A binder for this site on ribosomal RNA small subunit methyltransferase E, from Verrucomicrobiota, faced a mixed chemical problem. It had to cover nonpolar side chains, satisfy exposed backbone groups and accommodate charges of both signs on one surface. Nothing described here was made or assayed, and all structures and effects on binding are computed predictions.

The target sequence was: MATPRFFIPPAQWNPEAPVMPPDEARHCALVLRLAAGSSVVLFNGEGEEQSATITEVTKRDVVLEPGPVTRTVPLACRVALGQALPKGKNMELIVQKGTELGVSAVYPIISDRAVVRVDARDLDKKRDKWQRVAIEACKQSGQNILPKVATPASMEETLAAAAKEFDLIIIASLQPGAQPLKPLLADYLEMHSGAMPKSVLVLIGPEGDFTPAEVNNAIAAGARPMTLGPIILRTETAALYSLSVLGHELF

The starting design, an 89-residue helical minibinder, was: MSALEELRELLADPEQRRFFQEQRRRTLEEIRSRGLSQEARIFAILGMTIRAAARAEAAKSPEQRQAATQQAALYFGVLVDLLEEARRQ

Here is the predicted structure of the unmutated complex.
Amino acid sequence: MATPRFFIPPAQWNPEAPVMPPDEARHCALVLRLAAGSSVVLFNGEGEEQSATITEVTKRDVVLEPGPVTRTVPLACRVALGQALPKGKNMELIVQKGTELGVSAVYPIISDRAVVRVDARDLDKKRDKWQRVAIEACKQSGQNILPKVATPASMEETLAAAAKEFDLIIIASLQPGAQPLKPLLADYLEMHSGAMPKSVLVLIGPEGDFTPAEVNNAIAAGARPMTLGPIILRTETAALYSLSVLGHELF
Amino acid sequence: MSALEELRELLADPEQRRFFQEQRRRTLEEIRSRGLSQEARIFAILGMTIRAAARAEAAKSPEQRQAATQQAALYFGVLVDLLEEARRQ
């Protein structure tokens, strides 16, 4: 059986005296019903994990004996996903599997052709829901780096913020002239004196794809168009494929 | 159909023309922002142009050929822009 994993936010991370947040302590004691002597793993989402042993379980607290702390070596490149909101439960799948693929952050995008109507009053609740999906994916996969999920925003808002944070912005495009990733990276290297990008944002459209105007606006903001090959992929497949090929080339 | 005829037909479409011109403008802005000499900028864009042309020649499908041809023409346009800048200096 895999050792249970519990998330401790960085603000509460204290390896000398680890303490589970209340929700994690309740999960440990009441849902998993772990007892004194059980081994657990704590992680902070920023690459640190700590082994610990339960010494006492009470109604309100789980008392821990601290064990060794280890740190995950950061990936060579931060690869973030700008995902136009898909229909149904596909956003949860994308966040879950994107976390498993090593995505560094997720930027949900309210695109012009979005099938899903999003009430502005619910944006933080949607972000919080998907952030919990990412946390659970880290627990299940044994990952220590938690991707941050941003509050949903327009393409324009996302691009304005991204222009200062990413060395390379890529937009998946069905338009002629979009390049496969490998030539796209070769051109990047040529323009950057052989330096690989250390941060990449890939933008993936909804089921109806980004409009030509959205693609052109992204290009004007510095995005490079990338083809995902000759096969037209469903939105969730395009997202996971893109993360996979970027990881293959850049991690 | 010749590569020039294919490019001309592509650029007759307003959406494709805008796509092409935005990429050209953006590429020029990006290479200008680098701390490179003008000669180094010219050689980088020339290399990119040659590689795109080679991909077009090696392409296995019409779609791949069209994409690579458009990229070669794009980078050639940027190269012309850089050469014109050098002439004015």

Binder positions below run to 89, and all residues numbered above 170 belong to the target. The binder's second helix lay across target I219, P225 and M191, its third faced the acidic D187 and E190, and its fourth met the loop from Q175 to Q179. Each mutant was compared with the parent sequence, meaning the best design up to that point.

R51K changed a third-helix arginine that formed salt bridges with target D187 and E190. The modelled interface deteriorated. Lysine reached only E190, suggesting that charge alone was insufficient and that the broad guanidinium group of arginine was better at spanning both carboxylates.

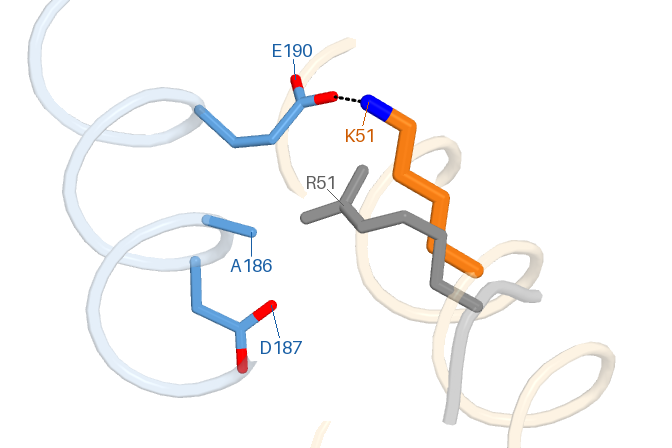
R51K near target A186, D187 and E190, with the old side chain gray, the new one orange and target residues blue. Throughout, dashed lines are the polar contacts of just the one model drawn; some don't hold up in repeat predictions, and the text doesn't count them.

E30K reversed the charge of a second-helix glutamate that rested against target M191 and paired with R224. The modelled interface deteriorated sharply. The mutant could not be placed reliably on the target, so its contacts were uncertain, but replacing an attraction to R224 with a repulsion was a plausible cause.

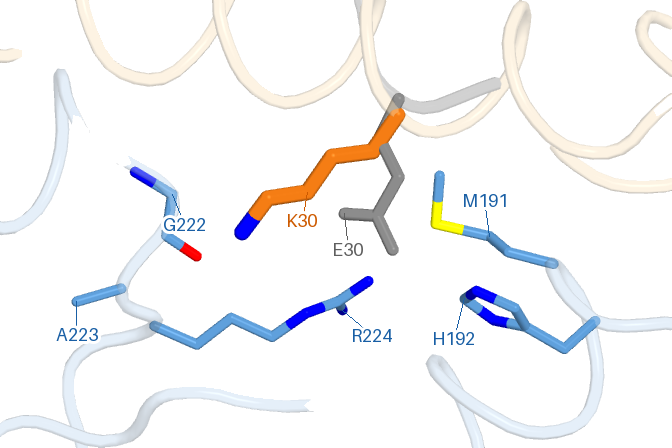
E30K overlaid on the parent's pose, beside target M191, H192 and R224.

E22V replaced a glutamate in the same helix that lay against target I219. This time the modelled interface improved. Valine contacted N216 and A220 as well as I219, and its compact hydrocarbon side chain probably suited this largely nonpolar patch better than a carboxylate did. E22V entered the parent sequence.

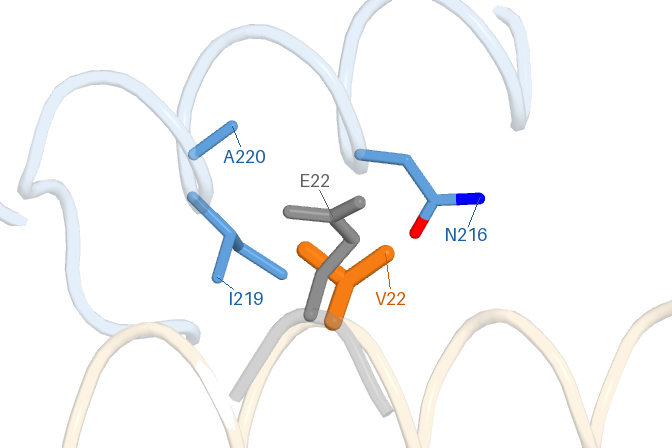
E22V with target N216, I219 and A220.

In the fourth helix, Q70F replaced a glutamine that only grazed target P176 and G177. The modelled interface improved, and the mutation was carried forward. The ring settled against G177, while binder R55 gained a hydrogen bond to Q179. Glycine leaves its backbone exposed, which may have given the flat ring a surface to cover.

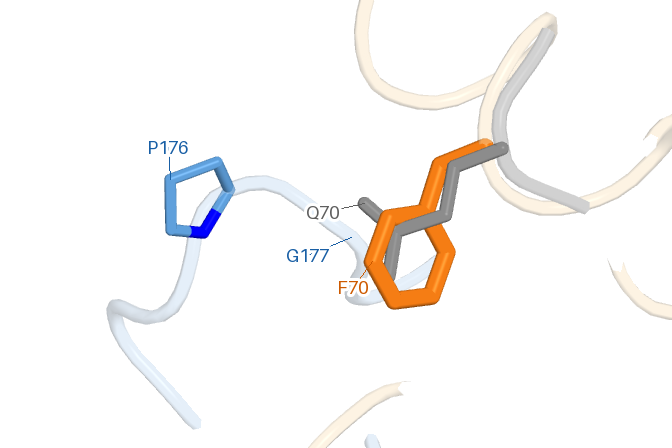
Q70F beside target P176 and G177.

F19N exchanged a second-helix phenylalanine that nestled among target Q175, G177, V215, I219 and P225. A large deterioration of the modelled interface followed. Asparagine made only glancing contacts, and binder V22 lost touch with N216. The small amide apparently could not fill the space that the ring had occupied.

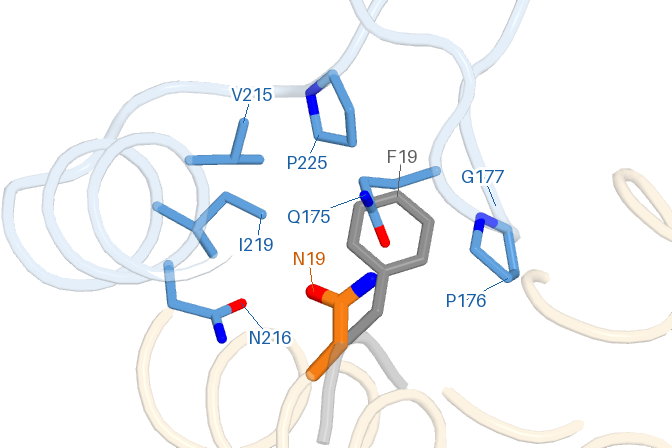
F19N among target Q175, G177, V215, I219 and P225.

A67S added a hydroxyl to a fourth-helix alanine at the fringe of target P176, G177 and A178. The modelled interface was essentially unchanged, and the parent sequence was retained. Serine hydrogen-bonded to the backbone of A178, while binder Y75 replaced R55 in bonding to Q179. The new bonds may have done little more than repay the cost of displacing water.

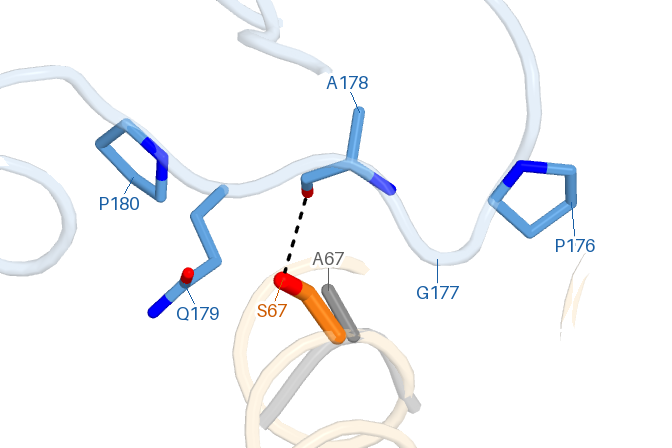
A67S along the target loop from P176 to P180.

G47R put a long side chain on a third-helix glycine that scarcely reached target E190. The modelled interface stayed about level, and the mutation was set aside. Arginine lay along E190 and formed a salt bridge with it, but binder F19 shifted from G177 and P225 toward P212 and N216, possibly offsetting the gain.

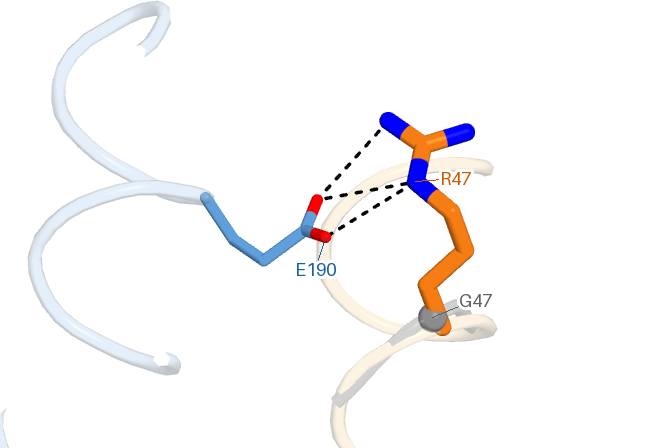
G47R opposite target E190.

R34L replaced a second-helix arginine that hydrogen-bonded to the backbone of target M191 and leaned on H192. It made no appreciable difference to the modelled interface and was not adopted. Leucine lay against both residues, so nonpolar contact seemed to compensate for the missing hydrogen bond.

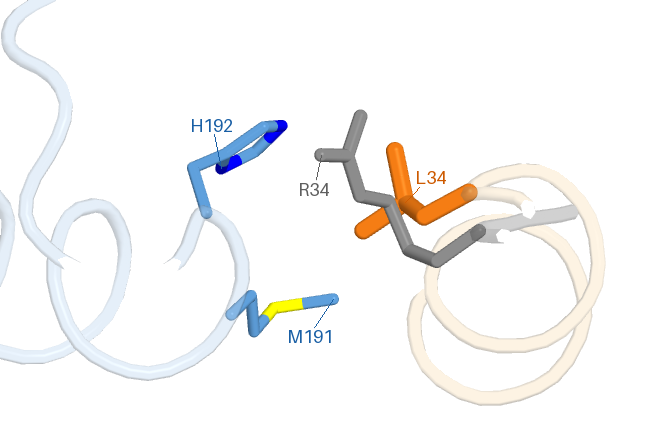
R34L with target M191 and H192.

F19N+M48V+S61V combined removal of the ring beside target I219 and P225 with shortening of a third-helix methionine that touched D187, E190 and M191. Binder S61, in a loop, had no lasting target contact. The modelled interface deteriorated severely. N19 merely brushed the target, V48 no longer reached M191, and V61 stayed clear. F19N had been similarly damaging alone, so the effects of the other mutations could not be distinguished.

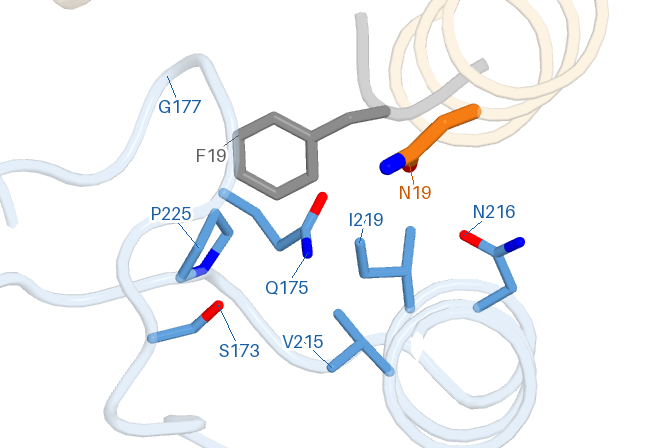
The F19N mutation of this mutant, with target Q175, V215, N216, I219 and P225.

Q71S shortened a fourth-helix glutamine that hydrogen-bonded to the backbone of target G177 and rested on Q179. The modelled interface held steady, leaving the parent sequence in place. Serine hydrogen-bonded to Q179 instead, apparently an even trade.

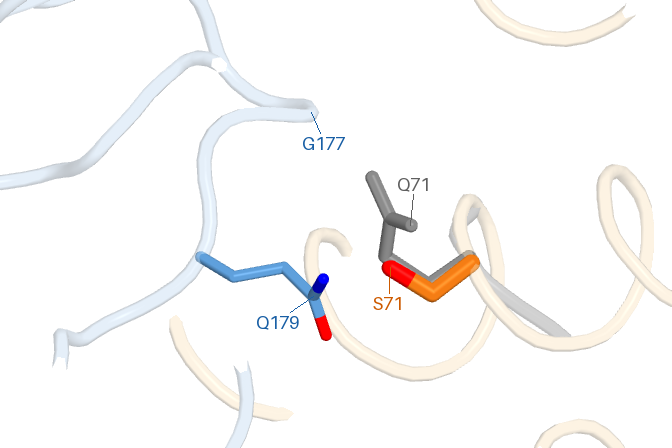
Q71S near target G177 and Q179.

R55L replaced a third-helix arginine that hydrogen-bonded to target Q179 and lay against P183. There was little change in the modelled interface, and the arginine stayed. Leucine preserved the P183 contact without the hydrogen bond, which suggested that the bond contributed little.

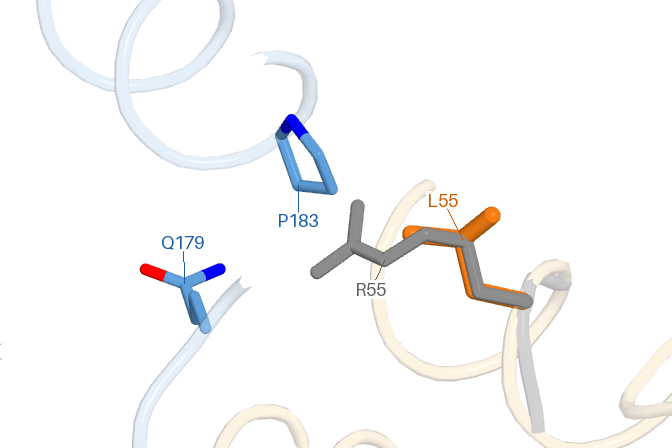
R55L near target Q179 and P183.

F19Y+R55A+A67I added a hydroxyl to the ring that contacted target V215, I219 and P225, truncated the arginine beside Q179 and P183, and enlarged the alanine near G177. The modelled interface deteriorated. Tyrosine kept Q175 and I219 and hydrogen-bonded to the backbone of P176, but lost G177, V215 and P225. A55 made no persistent contact, while I67 reached G177 and Q179. Either displacement of the ring or loss of the P183 contact could have been responsible.

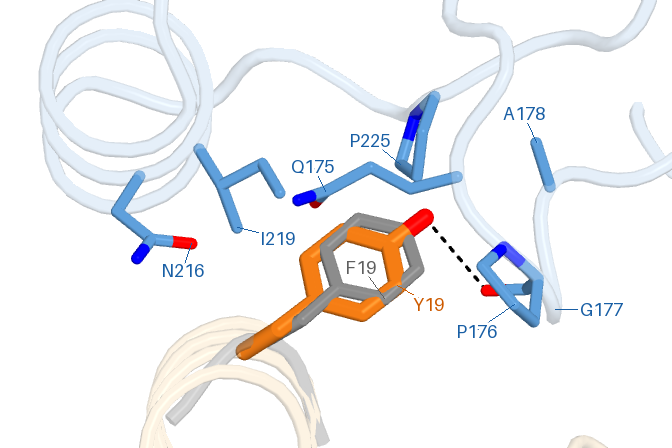
The F19Y mutation, with target Q175, P176, G177, I219 and P225.

R26S+I31Y+R51Y altered three binder residues. R26 had lain against target I219, A220 and G222, and I31 against M191, while R51 had engaged the backbone of A186 and the charges of D187 and E190. The modelled interface deteriorated greatly. S26 touched I219 and hydrogen-bonded to its backbone, Y31 still met M191, and Y51 hardly reached E190. Loss of the salt bridges was a likely contributor, given the R51K result, although no mutation here was examined alone.

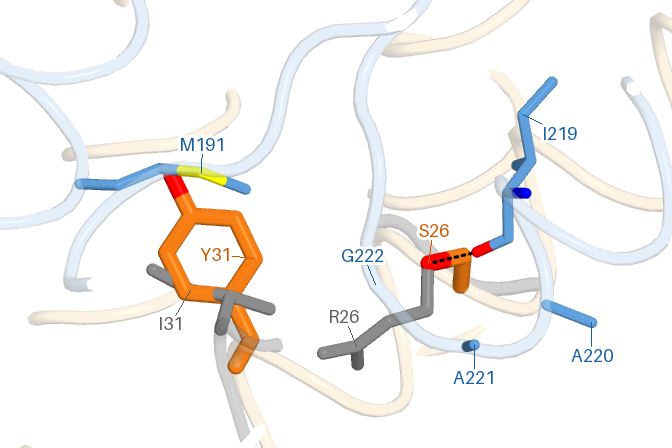
R26S and I31Y, with target M191, I219, A220 and G222.

F19S placed a small hydroxyl side chain where phenylalanine had spanned target Q175, G177, V215, I219 and P225. The result was a deterioration of the modelled interface. Serine hydrogen-bonded to Q175 and N216, but binder V22, Q23 and R26 lost contact with N216, P225 and I219, respectively. The ring therefore seemed to help seat its own helix as well as cover nonpolar surface.

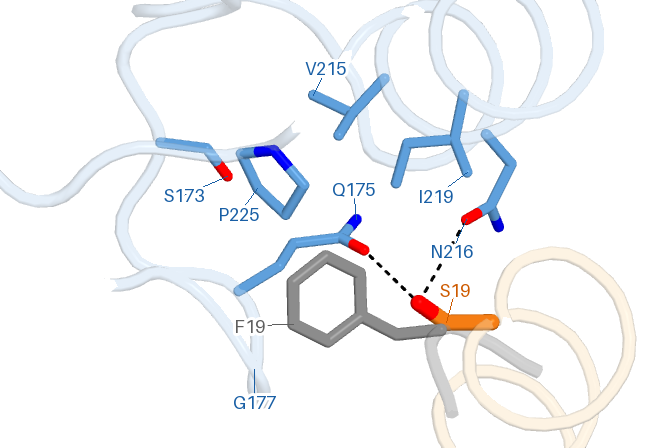
F19S with target Q175, V215, N216, I219 and P225.

E30D shortened the glutamate that touched target M191 and paired with R224. The modelled interface was much as before, and the parent sequence stood. Aspartate gave up M191 but kept the salt bridge. Together with E30K, this implied that charge mattered more than length at this position.

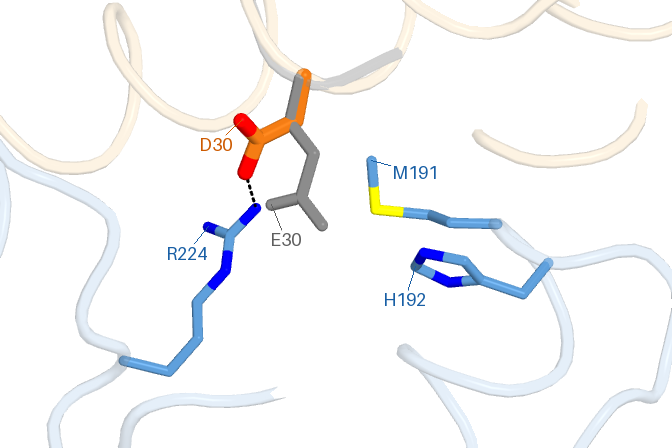
E30D near target M191, H192 and R224.

R34L+G47R+E63Q changed the arginine beside target M191 and H192, the glycine near E190, and a fourth-helix glutamate with no stable target contact. The modelled interface improved, and the mutant became the parent sequence. L34 lay against M191 and H192, R47 formed a salt bridge with E190, and binder Y75 regained its hydrogen bond to Q179. Q63 remained off the interface. R34L and G47R had each been neutral alone, so small gains may have added up, or the removal of a negative charge at position 63 may have helped. The contacts did not settle the question.

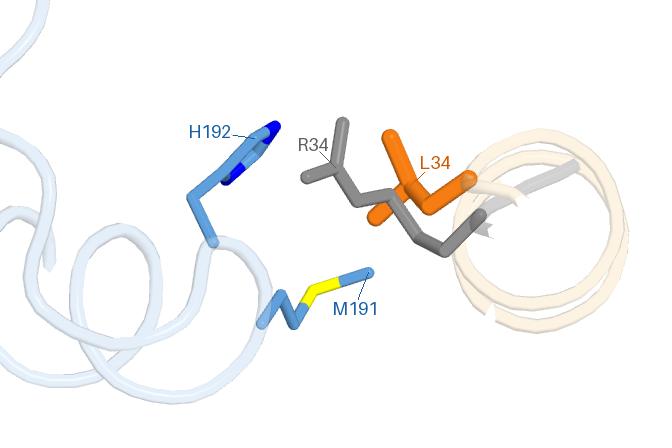
The R34L mutation of this mutant, with target M191 and H192.

F19N+L34V+R47E removed the ring beside target I219 and P225, shortened the leucine on M191 and H192, and reversed the charge paired with E190. The modelled interface deteriorated. N19 hydrogen-bonded to Q175 and N216, V34 only skimmed its former partners, and E47 touched E190 without a salt bridge. Lost nonpolar contact and adjacent negative charges could both have contributed.

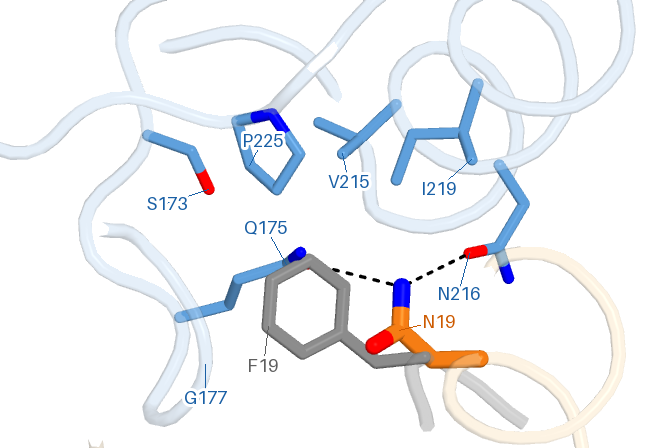
The F19N mutation of this mutant, with target Q175, V215, N216, I219 and P225.

F19N+L36K+M48I changed the same ring, a binder loop leucine at the edge of target M191 and S193, and the methionine on D187, E190 and M191. The modelled interface again deteriorated. N19 hydrogen-bonded to N216, K36 lay against M191 and hydrogen-bonded to S193, and I48 kept the contacts of methionine. Binder V22 and R26 lost some of theirs. Removal of the ring was the likeliest cause, although the contacts did not explain why this mutant suffered less than F19N alone had.

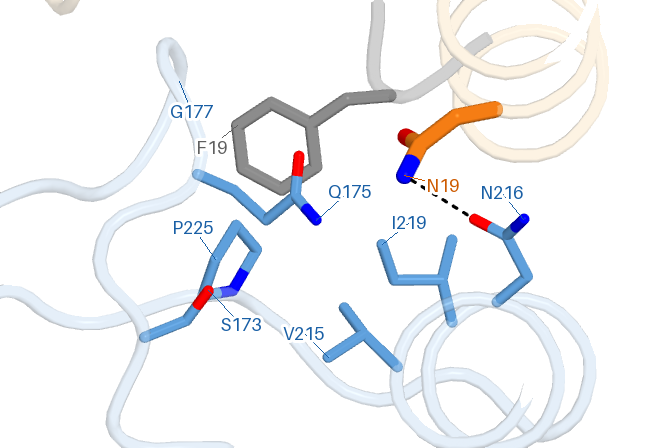
The F19N mutation of this mutant, with target Q175, G177, V215, I219 and P225.

The best design overall was E22V+R34L+G47R+E63Q+Q70F. Its modelled interface was greatly improved over that of the starting design and was predicted with confidence.

Its sequence was: MSALEELRELLADPEQRRFFQVQRRRTLEEIRSLGLSQEARIFAILRMTIRAAARAEAAKSPQQRQAATFQAALYFGVLVDLLEEARRQ

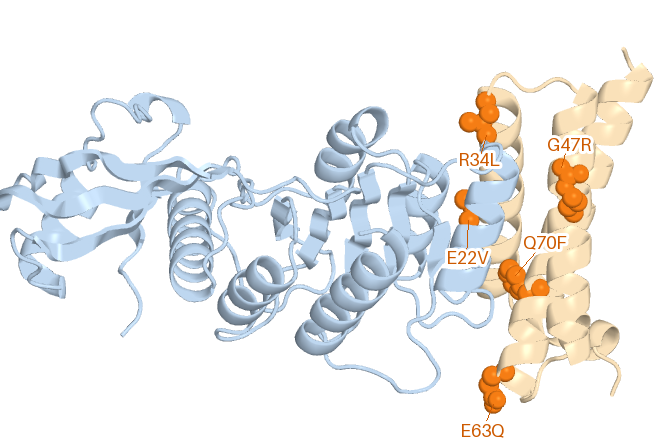
The final complex, with the target pale blue, the binder pale orange and side chains that differ from the start shown as orange spheres.

For this target, the predictions favored nonpolar coverage flanked by matched charges. Phenylalanine at binder position 19 covered target V215, I219 and P225, and every mutant lacking it fared worse. A small hydrophobic residue, valine, suited position 22 beside I219 and A220, and an aromatic ring suited position 70 against G177. Position 30 called for an acid of either length opposite R224, and position 51 for arginine spanning D187 and E190. Leucine at 34 and arginine at 47 were favored only in a combination that included glutamine at 63.

Positions 55, 67 and 71 each tolerated a substitution, and adding or exchanging hydrogen bonds around the target's Q179 loop brought no clear predicted benefit. The changes to avoid, according to the models, were a small polar residue at 19, a positive charge at 30, and any replacement at 51 that could not reach both target acids.